# Supplementary Note: Sequential Mutation of a Minibinder against a DUF4920 Domain-Containing Protein

The target is a DUF4920 domain-containing protein from Flavobacteriaceae.

Target sequence: MKNLVKFCAIAIFVFASCKTGSLEKETVKKEQQEIVAFDSFGDKITNDAVITSSEMLAKFNTLKVGDTLNVKFASNIKEVCTKKGCWMKLPLNDAEETMVTFKDYGFFMPLDAKDREVIVEGKAFVKETSVAELQHYAEDAGKTKEEIAQITVPKKEFAFEANGVLMKK

Starting minibinder sequence: GEDRRRRMERYRRFFEANRDEFRDEPPEEYDRFRRYMDGRGDPERFLRTMENYERNYERNQELYRRRRQ

Structure prediction before any mutation:
Amino acid sequence: MKNLVKFCAIAIFVFASCKTGSLEKETVKKEQQEIVAFDSFGDKITNDAVITSSEMLAKFNTLKVGDTLNVKFASNIKEVCTKKGCWMKLPLNDAEETMVTFKDYGFFMPLDAKDREVIVEGKAFVKETSVAELQHYAEDAGKTKEEIAQITVPKKEFAFEANGVLMKK
Amino acid sequence: GEDRRRRMERYRRFFEANRDEFRDEPPEEYDRFRRYMDGRGDPERFLRTMENYERNYERNQELYRRRRQ
């Protein structure tokens, strides 16, 4: 009869330890996976309520010069400023793109960020550059009189000022 | 103040010394920098913008310097 009491006490301690350890490990693994998914730049933003690049293009097509839209959309980096990282181009479809700048130059992108998946939050707007302004920019860039004289049409562009970026690792 | 004037002058010299680098910006951003140099706009926003630009430019130059050697 003395050996039966010792056997029951040992079995109880073994089961309690296994349950607690498994629950803590599962929670830690889930949090670590989320942290590793993205690098964050600028303001901290979330990866929810994100529209597609095609939906972003549809919204751009509704904007007039002077309008702004606060929005969060997903794309991939087509081009980044390889000298400084101070702008990037994100495709909206196979033919159209938006030029992204960063609020107050508060953050730059890595110079090797081309092709990385991103989520950007900020202000979408349409800008139109007049013929006179385009000619002025061309003169500042050292273009010839012949090249400047060929500028006869205003330029419409999709622009985005990002306050925050998530970049997939 | 005298500190603000000194910082403004410092960033004017920084812009002029690096004009080709600033021309890599979108044209309207380059034009905005020129307006700041002409005293047009908020001096506090100008100083914040230039301090940010210089810091992030220098950080990326240091990170990628070895790739250019």
């Amino acid at each position: 009869m003395k050996n039966l009491v010792k056997f029951c006490a040992i079995a109880i301690f073994v089961f309690a330890s296994c349950k607690t350890g498994s629950l803590e490990k599962e929670t830690v693994k889930k949090e670590q996976q989320e942290i590793v998914a993205f690098d964050s730049f600028g303001d901290k933003i979330t990866n929810d309520a994100v529209i597609t690049s095609s939906e972003m293009l549809a919204k751009f097509n509704t904007l007039k010069v002077g309008d702004t839209l606060n929005v969060k959309f997903a794309s991939n980096i087509k081009e980044v400023c390889t000298k400084k990282g101070c702008w990037m181009k994100l495709p909206l479809n196979d033919a159209e793109e938006t030029m992204v700048t960063f609020k107050d130059y508060g953050f730059f992108m890595p110079l090797d960020a081309k092709d990385r998946e991103v989520i950007v939050e900020g202000k979408a707007f349409v800008k139109e550059t007049s013929v006179a302004e385009l000619q002025h920019y061309a003169e500042d860039a050292g273009k010839t009189k012949e090249e400047i004289a060929q500028i006869t049409v205003p330029k419409k562009e999709f622009a985005f000022e990002a306050n925050g970026v998530l970049m997939k690792k | 103040g005298e500190d603000r004037r000194r910082r403004m002058e410092r960033y004017r010299r920084f812009f002029e010394a690096n004009r080709d680098e600033f021309r890599d910006e979108p044209p309207e951003e380059y034009d905005r920098f020129r307006r700041y140099m002409d005293g047009r706009g908020d001096p506090e926003r100008f100083l914040r913008t230039m301090e940010n630009y210089e810091r992030n430019y220098e950080r990326n130059q240091e990170l990628y310097r070895r790739r250019r050697q």

Every structure described here, and every gain, loss or null effect, is a computational estimate and not a laboratory measurement.

## 1. E29D and N60L

The first variant combined E29D, on binder helix 2, with N60L, on binder helix 3. Predicted affinity decreased sharply, and the starting design remained the running best. E29 had hydrogen-bonded to target Y105, while the N60 side chain had hydrogen-bonded to the backbone of target K84 and M109 and packed against L111. The variant could not be placed reliably on the target, so its new contacts cannot be read. Leucine cannot form the hydrogen bonds that asparagine made, which probably contributed; aspartate keeps the acid of E29 but is shorter. The two effects were not separated.

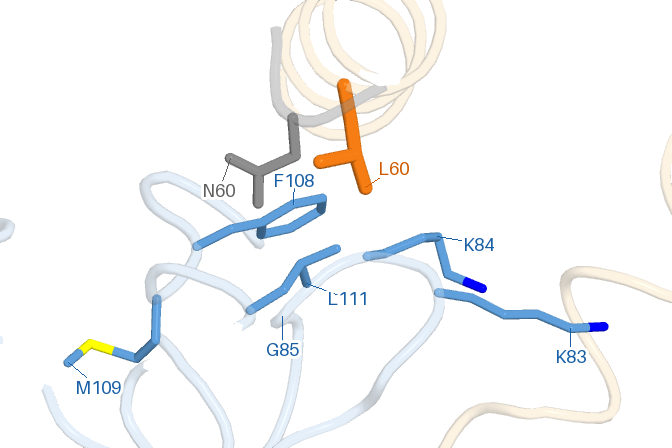
Close-up of N60L, with the old side chain in gray, the new one in orange and target residues, including K84, M109 and L111, in blue. Dashes in these pictures mark polar contacts in a single prediction; only those that persist from model to model count as bonds in the text.

## 2. P26M and Y53N

This variant paired P26M, in the loop before binder helix 2, with Y53N, on helix 3. It ranked far lower than the running best, which was retained. P26 had packed on target M99, and Y53 had packed on target K84, Y105 and F108. No dependable placement was obtained for the mutant. Asparagine is smaller than tyrosine and has no aromatic ring, so a loss of packing beside Y105 and F108 is a likely factor, although P26M may have contributed as well.

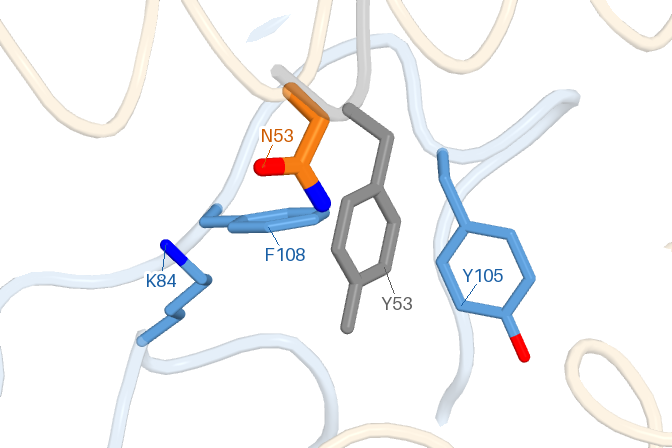
Close-up of Y53N, with target residues K84, Y105 and F108.

## 3. P26L and R67L

Here P26L was combined with R67L, near the end of binder helix 3. The modelled interface deteriorated severely, and neither mutation was kept. P26 had again been packing on target M99, and R67 had formed a salt bridge with target D112. The mutant's position on the target was too uncertain for its contacts to be interpreted. Leucine carries no charge, so R67L necessarily gives up the attraction to D112. P26L is harder to explain, since leucine is also hydrophobic, and its share of the loss is unknown.

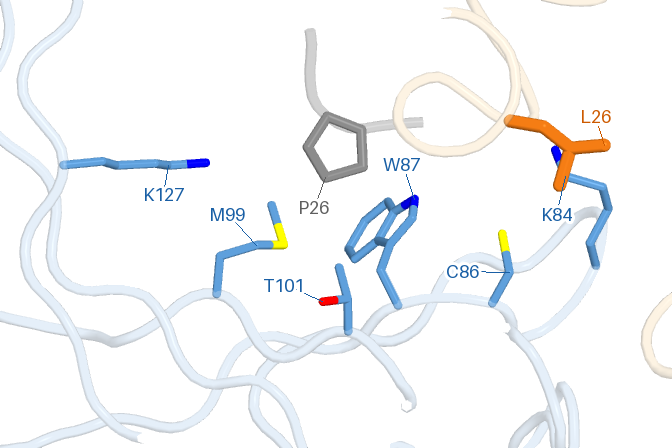
Close-up of P26L, the variant laid onto the earlier design's pose, with target residues including W87, M99 and K127.

## 4. E29K and F33D

Both mutations in this variant, E29K and F33D, lie on binder helix 2. Together they were computed to be unfavorable, and the running best did not change. Both original residues met the same target side chain: E29 hydrogen-bonded to Y105, and F33 packed on it. The model gave no trustworthy arrangement for the replacements. F33D exchanges an aromatic ring for a small charged group, which probably weakens packing on Y105. E29K also reverses a charge, and its separate effect cannot be determined.

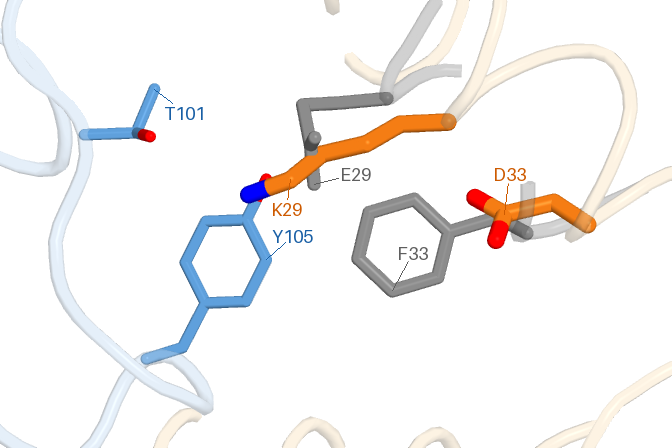
Close-up of E29K and F33D, the variant laid onto the earlier design's pose, with target residues T101 and Y105.

## 5. E25Y and R32F

The next variant carried E25Y, in the loop before helix 2, and R32F, on helix 2 itself. Computed binding went down by a large margin, leaving the starting design in place. E25 had formed a salt bridge with target K84, whereas R32 had made only marginal contact with target Y105. The mutant complex was not resolved with any certainty. E25Y removes the charge that faced K84 and introduces a bulky aromatic group; either change could be harmful, and R32F adds a second large ring whose effect was not isolated.

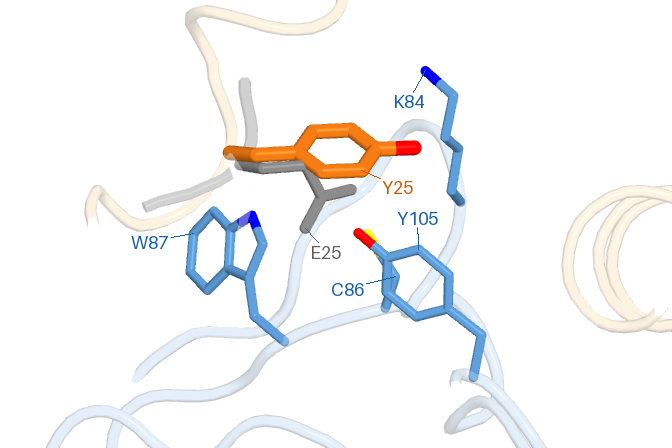
Close-up of E25Y, with target residues K84, C86, W87 and Y105.

## 6. E25L and E28D

Position 25 was mutated again, this time as E25L, together with E28D at the start of binder helix 2. Predicted affinity increased, and both mutations were carried forward in a new running best. E25 had paired with target K84; L25 instead packed on target C86 and Y105. At position 28, aspartate preserved both the packing on target K127 and the salt bridge with it. A plausible reading is that hydrophobic contact at position 25 compensated for the lost salt bridge. The loss of that charge therefore need not be damaging in itself, and the size or shape of tyrosine may have mattered more in E25Y.

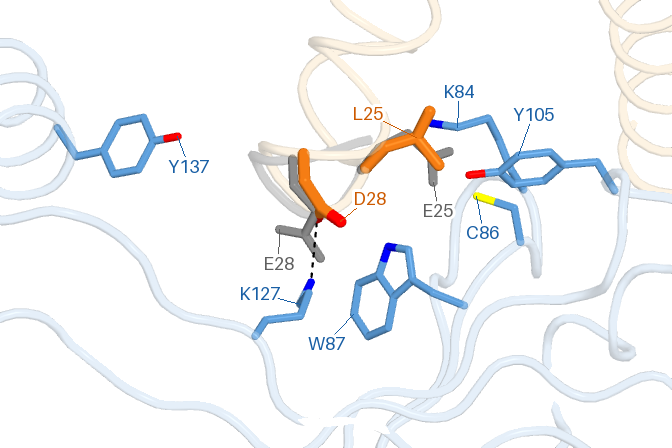
Close-up of E25L and E28D, with target residues K84, C86, Y105 and K127.

## 7. F33A and R48L

Starting from the improved design, this variant introduced F33A on helix 2 and R48L on helix 3. It ranked far lower, so both original residues were retained. F33 had packed on target Y105, and R48 had formed a salt bridge with target D104. Contacts in the mutant could not be assigned because its pose was unreliable. Alanine offers much less surface than phenylalanine, and leucine cannot pair with an acid. Both losses probably matter, but their relative weight is unknown.

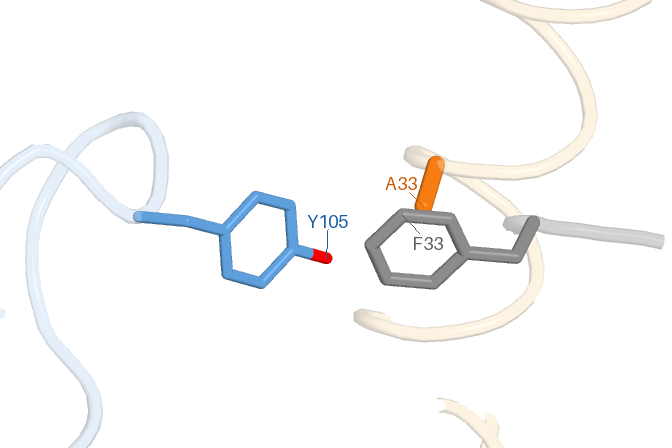
Close-up of F33A, with target residue Y105.

## 8. Y57R and Q61N

Two neighboring sites on binder helix 3 were changed by Y57R and Q61N. The modelled interface improved, and both mutations joined the running best. Y57 had packed on target K84, and the Q61 side chain had hydrogen-bonded to the backbone of target K83. Their replacements made only light contact: R57 with K84 and F108, N61 with K83. Elsewhere, binder D24 gained packing and a salt bridge with K83, and Y64 gained a hydrogen bond to the backbone of L111, while N60 lost its packing on L111. The local contacts do not explain the gain, particularly as R57 brings positive charge near a lysine. The new D24 pairing may have helped.

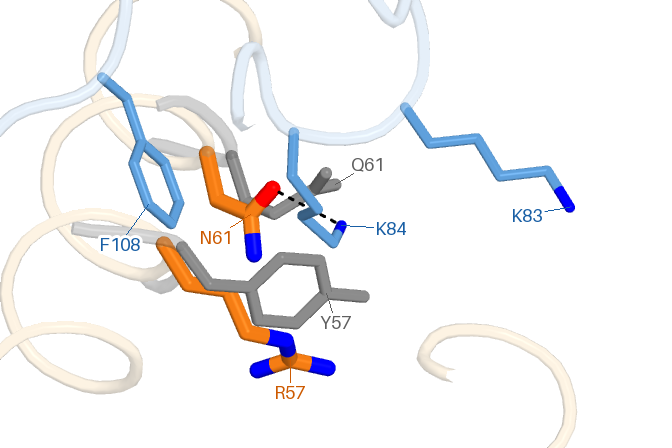
Close-up of Y57R and Q61N, with target residues K83, K84 and F108.

## 9. E29I and N56D

This variant joined E29I, on helix 2, to N56D, on helix 3. Predicted affinity fell steeply, and the running best stood. E29 had both hydrogen-bonded to and packed on target Y105. The N56 side chain had hydrogen-bonded to the backbone of target Y105 and G106 while packing on F107 and F108. No reliable mutant interface was available for comparison. Isoleucine cannot replace the hydrogen bond of E29, and aspartate swaps a neutral amide for a negative charge, so either mutation could have disturbed this region.

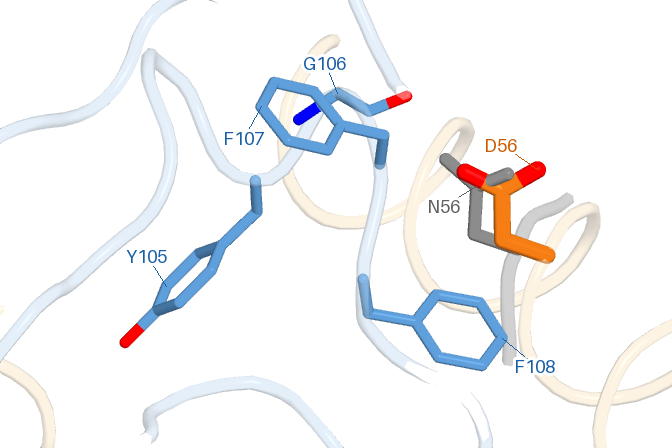
Close-up of N56D, with target residues Y105, G106, F107 and F108.

## 10. E21L and R55E

E21L, on binder helix 1, was tested with R55E, on helix 3. The pair was computed to be strongly unfavorable and was not kept. L21 still packed on target K84, as E21 had, but without a negative charge beside the lysine. R55 had only brushed target G106, and E55 made no lasting contact. Binder Y64 also lost its hydrogen bond to the L111 backbone, together with its hydrogen bond to and packing on D112. The missing charge at position 21 may be part of the explanation, but the contacts do not show which mutation disrupted Y64.

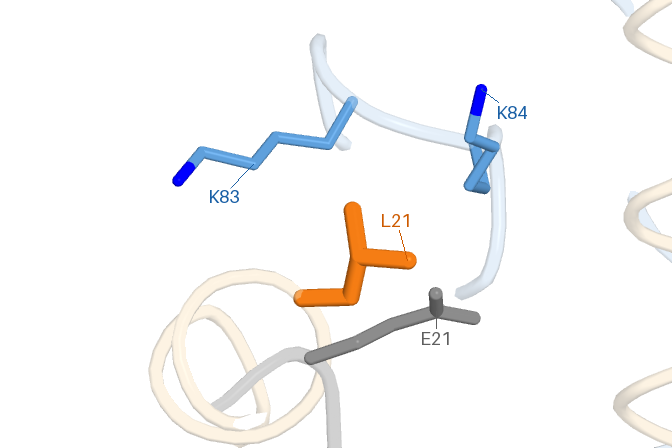
Close-up of E21L, with target residues K83 and K84.

## 11. T49K and N60Q

Both mutations here, T49K and N60Q, lie on binder helix 3. Computed binding went up, and both were carried forward. T49 had packed on target Y105; K49 packed on Y105 and also on D104. Q60 kept the side-chain hydrogen bonds that N60 had made to the backbone of K84 and M109, and added packing on F108. Binder R48 gained packing on D104, whereas R45 lost its salt bridge with D104 and Y64 lost its contacts with D112. The improvement plausibly reflects a lysine placed near an acid and a longer amide that retained its polar contacts, but the contributions were not separated.

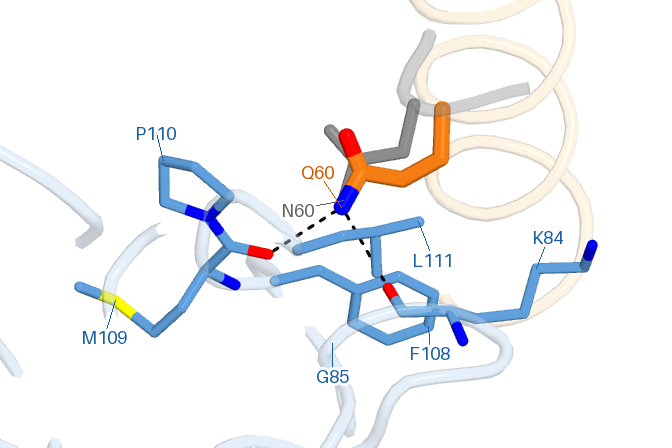
Close-up of N60Q, with target residues including K84, F108, M109 and L111.

## 12. Y53F and N56L

Two helix 3 positions were altered together by Y53F and N56L. The variant ranked far lower than the running best. Y53 had packed on target C86, Y105 and F108; F53 kept only F108. L56 packed on target G106, F107 and F108, but lost the side-chain hydrogen bonds that N56 had made to the backbone of Y105 and G106. Elsewhere, binder P26 gained contact with W87 and E21 lost its packing on K84. Added hydrophobic contact at position 56 apparently did not compensate for the lost polar contacts, although Y53F may share responsibility.

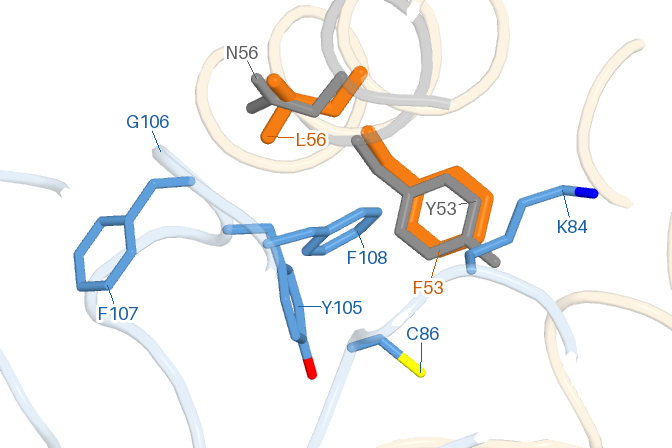
Close-up of N56L and Y53F, with target residues C86, Y105, G106, F107 and F108.

## 13. D28E and N61Q

This variant returned two positions to their starting residues through D28E, on helix 2, and N61Q, on helix 3. The predicted interface worsened, and D28 and N61 were retained. E28 kept the salt bridge with target K127 but lost the packing that D28 had made there. N61 had hydrogen-bonded to target K84, which Q61 barely reached. Binder Y64 also lost its packing on L111, while P26 gained contact with W87. The shorter side chains may suit these two sites better, though the pair does not show which one matters more.

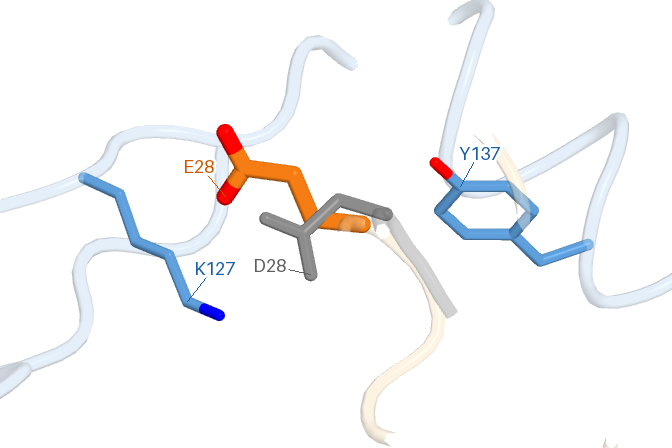
Close-up of D28E, with target residues K127 and Y137.

## 14. E29F and N56L

N56L appeared again, now with E29F on helix 2. Predicted affinity dropped heavily, and the running best was unchanged. E29 had hydrogen-bonded to target Y105, and the N56 side chain had hydrogen-bonded to the backbone of Y105 and G106 while packing on F108. The mutant could not be positioned with confidence. Both replacements are hydrophobic and unable to form these hydrogen bonds, which offers a reasonable but unseparated explanation.

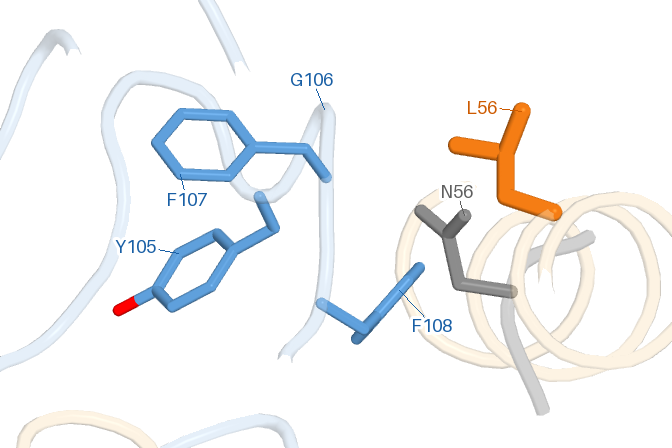
Close-up of N56L, with target residues Y105, G106, F107 and F108.

## 15. D24W and N52L

The mutations were D24W, on binder helix 1, and N52L, on helix 3. Together they caused a large computed loss, so neither was adopted. D24 had packed on target K83 and formed a hydrogen bond through its own backbone to W87. The N52 side chain had hydrogen-bonded to the backbone of D104 and packed on Y105 and G106. The model did not settle on a usable mutant pose. D24W replaces a small acid with a large aromatic side chain, and N52L removes a polar group; both are plausible sources of the loss.

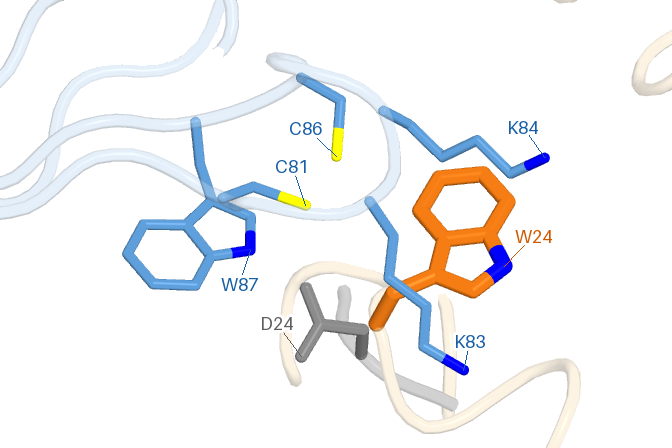
Close-up of D24W, with target residues including K83, K84, C86 and W87.

## 16. D20N and R45K

D20N, on helix 1, was combined with R45K, on helix 3. Predicted affinity was essentially unchanged, and the running best was kept. Neither D20 nor N20 held a stable contact with the target. R45 had only grazed target D104, and K45 made no lasting contact. The neutral result fits two sites that contribute little in this design, with R45K also preserving positive charge.

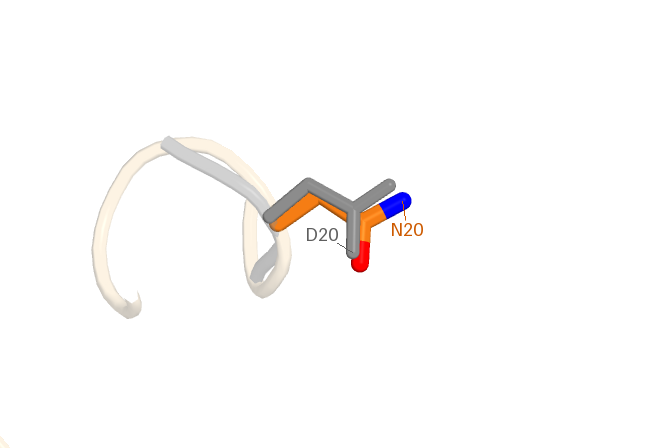
Close-up of D20N, with no target residue close enough to be drawn.

## 17. E21Q and R34H

The last variant contained E21Q, on helix 1, and R34H, on helix 2. The modelled interface deteriorated markedly, and both original residues stayed. E21 had packed on target K84, while R34 had hydrogen-bonded to target H136 and formed a salt bridge with D140. The new contacts could not be determined. Glutamine removes the negative charge near K84, and histidine is smaller and less reliably charged than arginine, so weaker electrostatic pairing is a likely contributor.

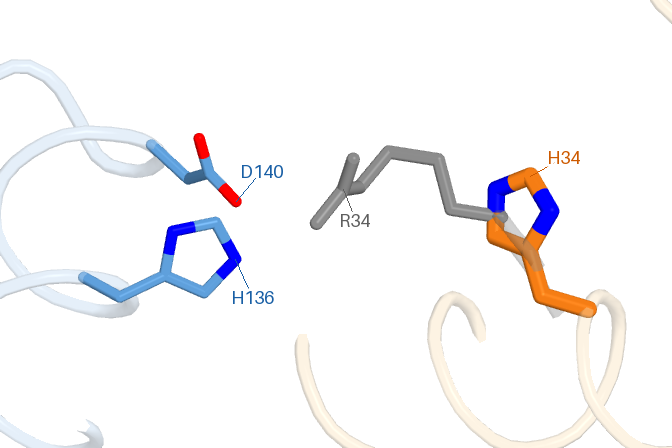
Close-up of R34H, the variant laid onto the earlier design's pose, with target residues H136 and D140.

## Final design and lessons for this target

The overall best was the variant from section 11, which carries E25L, E28D, T49K, Y57R, N60Q and Q61N. It ranked far higher than the starting design by prediction.

Final minibinder sequence: GEDRRRRMERYRRFFEANRDEFRDLPPDEYDRFRRYMDGRGDPERFLRKMENYERNRERQNELYRRRRQ

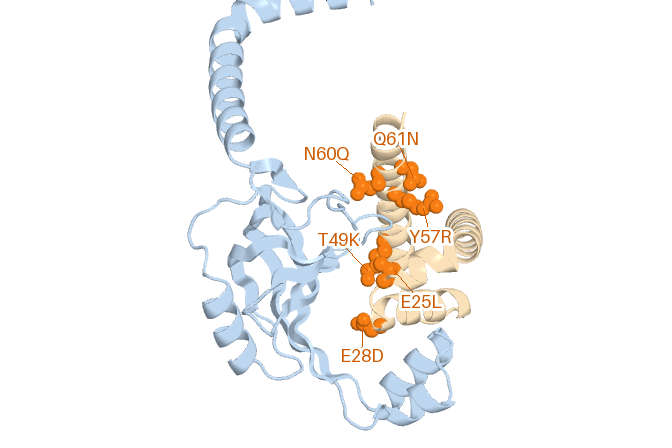
The whole final complex, with the target in pale blue, the binder in pale orange and the side chains that differ from the start shown as orange spheres.

The predictions favor a binder that surrounds target Y105 with mixed chemistry. F33 and Y53 supply aromatic packing, E29 a hydrogen bond, and L25 a compact hydrophobic contact. Alanine or aspartate at 33, asparagine or phenylalanine at 53, and aspartate, lysine, isoleucine or phenylalanine at 29 all appeared in lower-ranked variants, always alongside another mutation. At 25, leucine was favored and tyrosine was not.

Polar side chains on helix 3 appear equally important. N52, N56 and Q60 hydrogen-bond to the target backbone, and leucine at any of these sites accompanied a large predicted loss. Aspartate at 56 fared no better, whereas glutamine at 60 was part of an improvement.

Charge should complement the target. The models favor acids at 21 near K84, at 24 near K83 and at 28 near K127, and basic residues at 34 facing D140, at 48 and 49 facing D104, and at 67 facing D112. R57, close to K84, is an exception that the contacts do not explain. P26 is best left alone, since both methionine and leucine there accompanied large losses. Positions 20 and 45 appear more tolerant, at least of the mild changes tested. Because every variant combined two mutations, these site-by-site preferences remain inferences.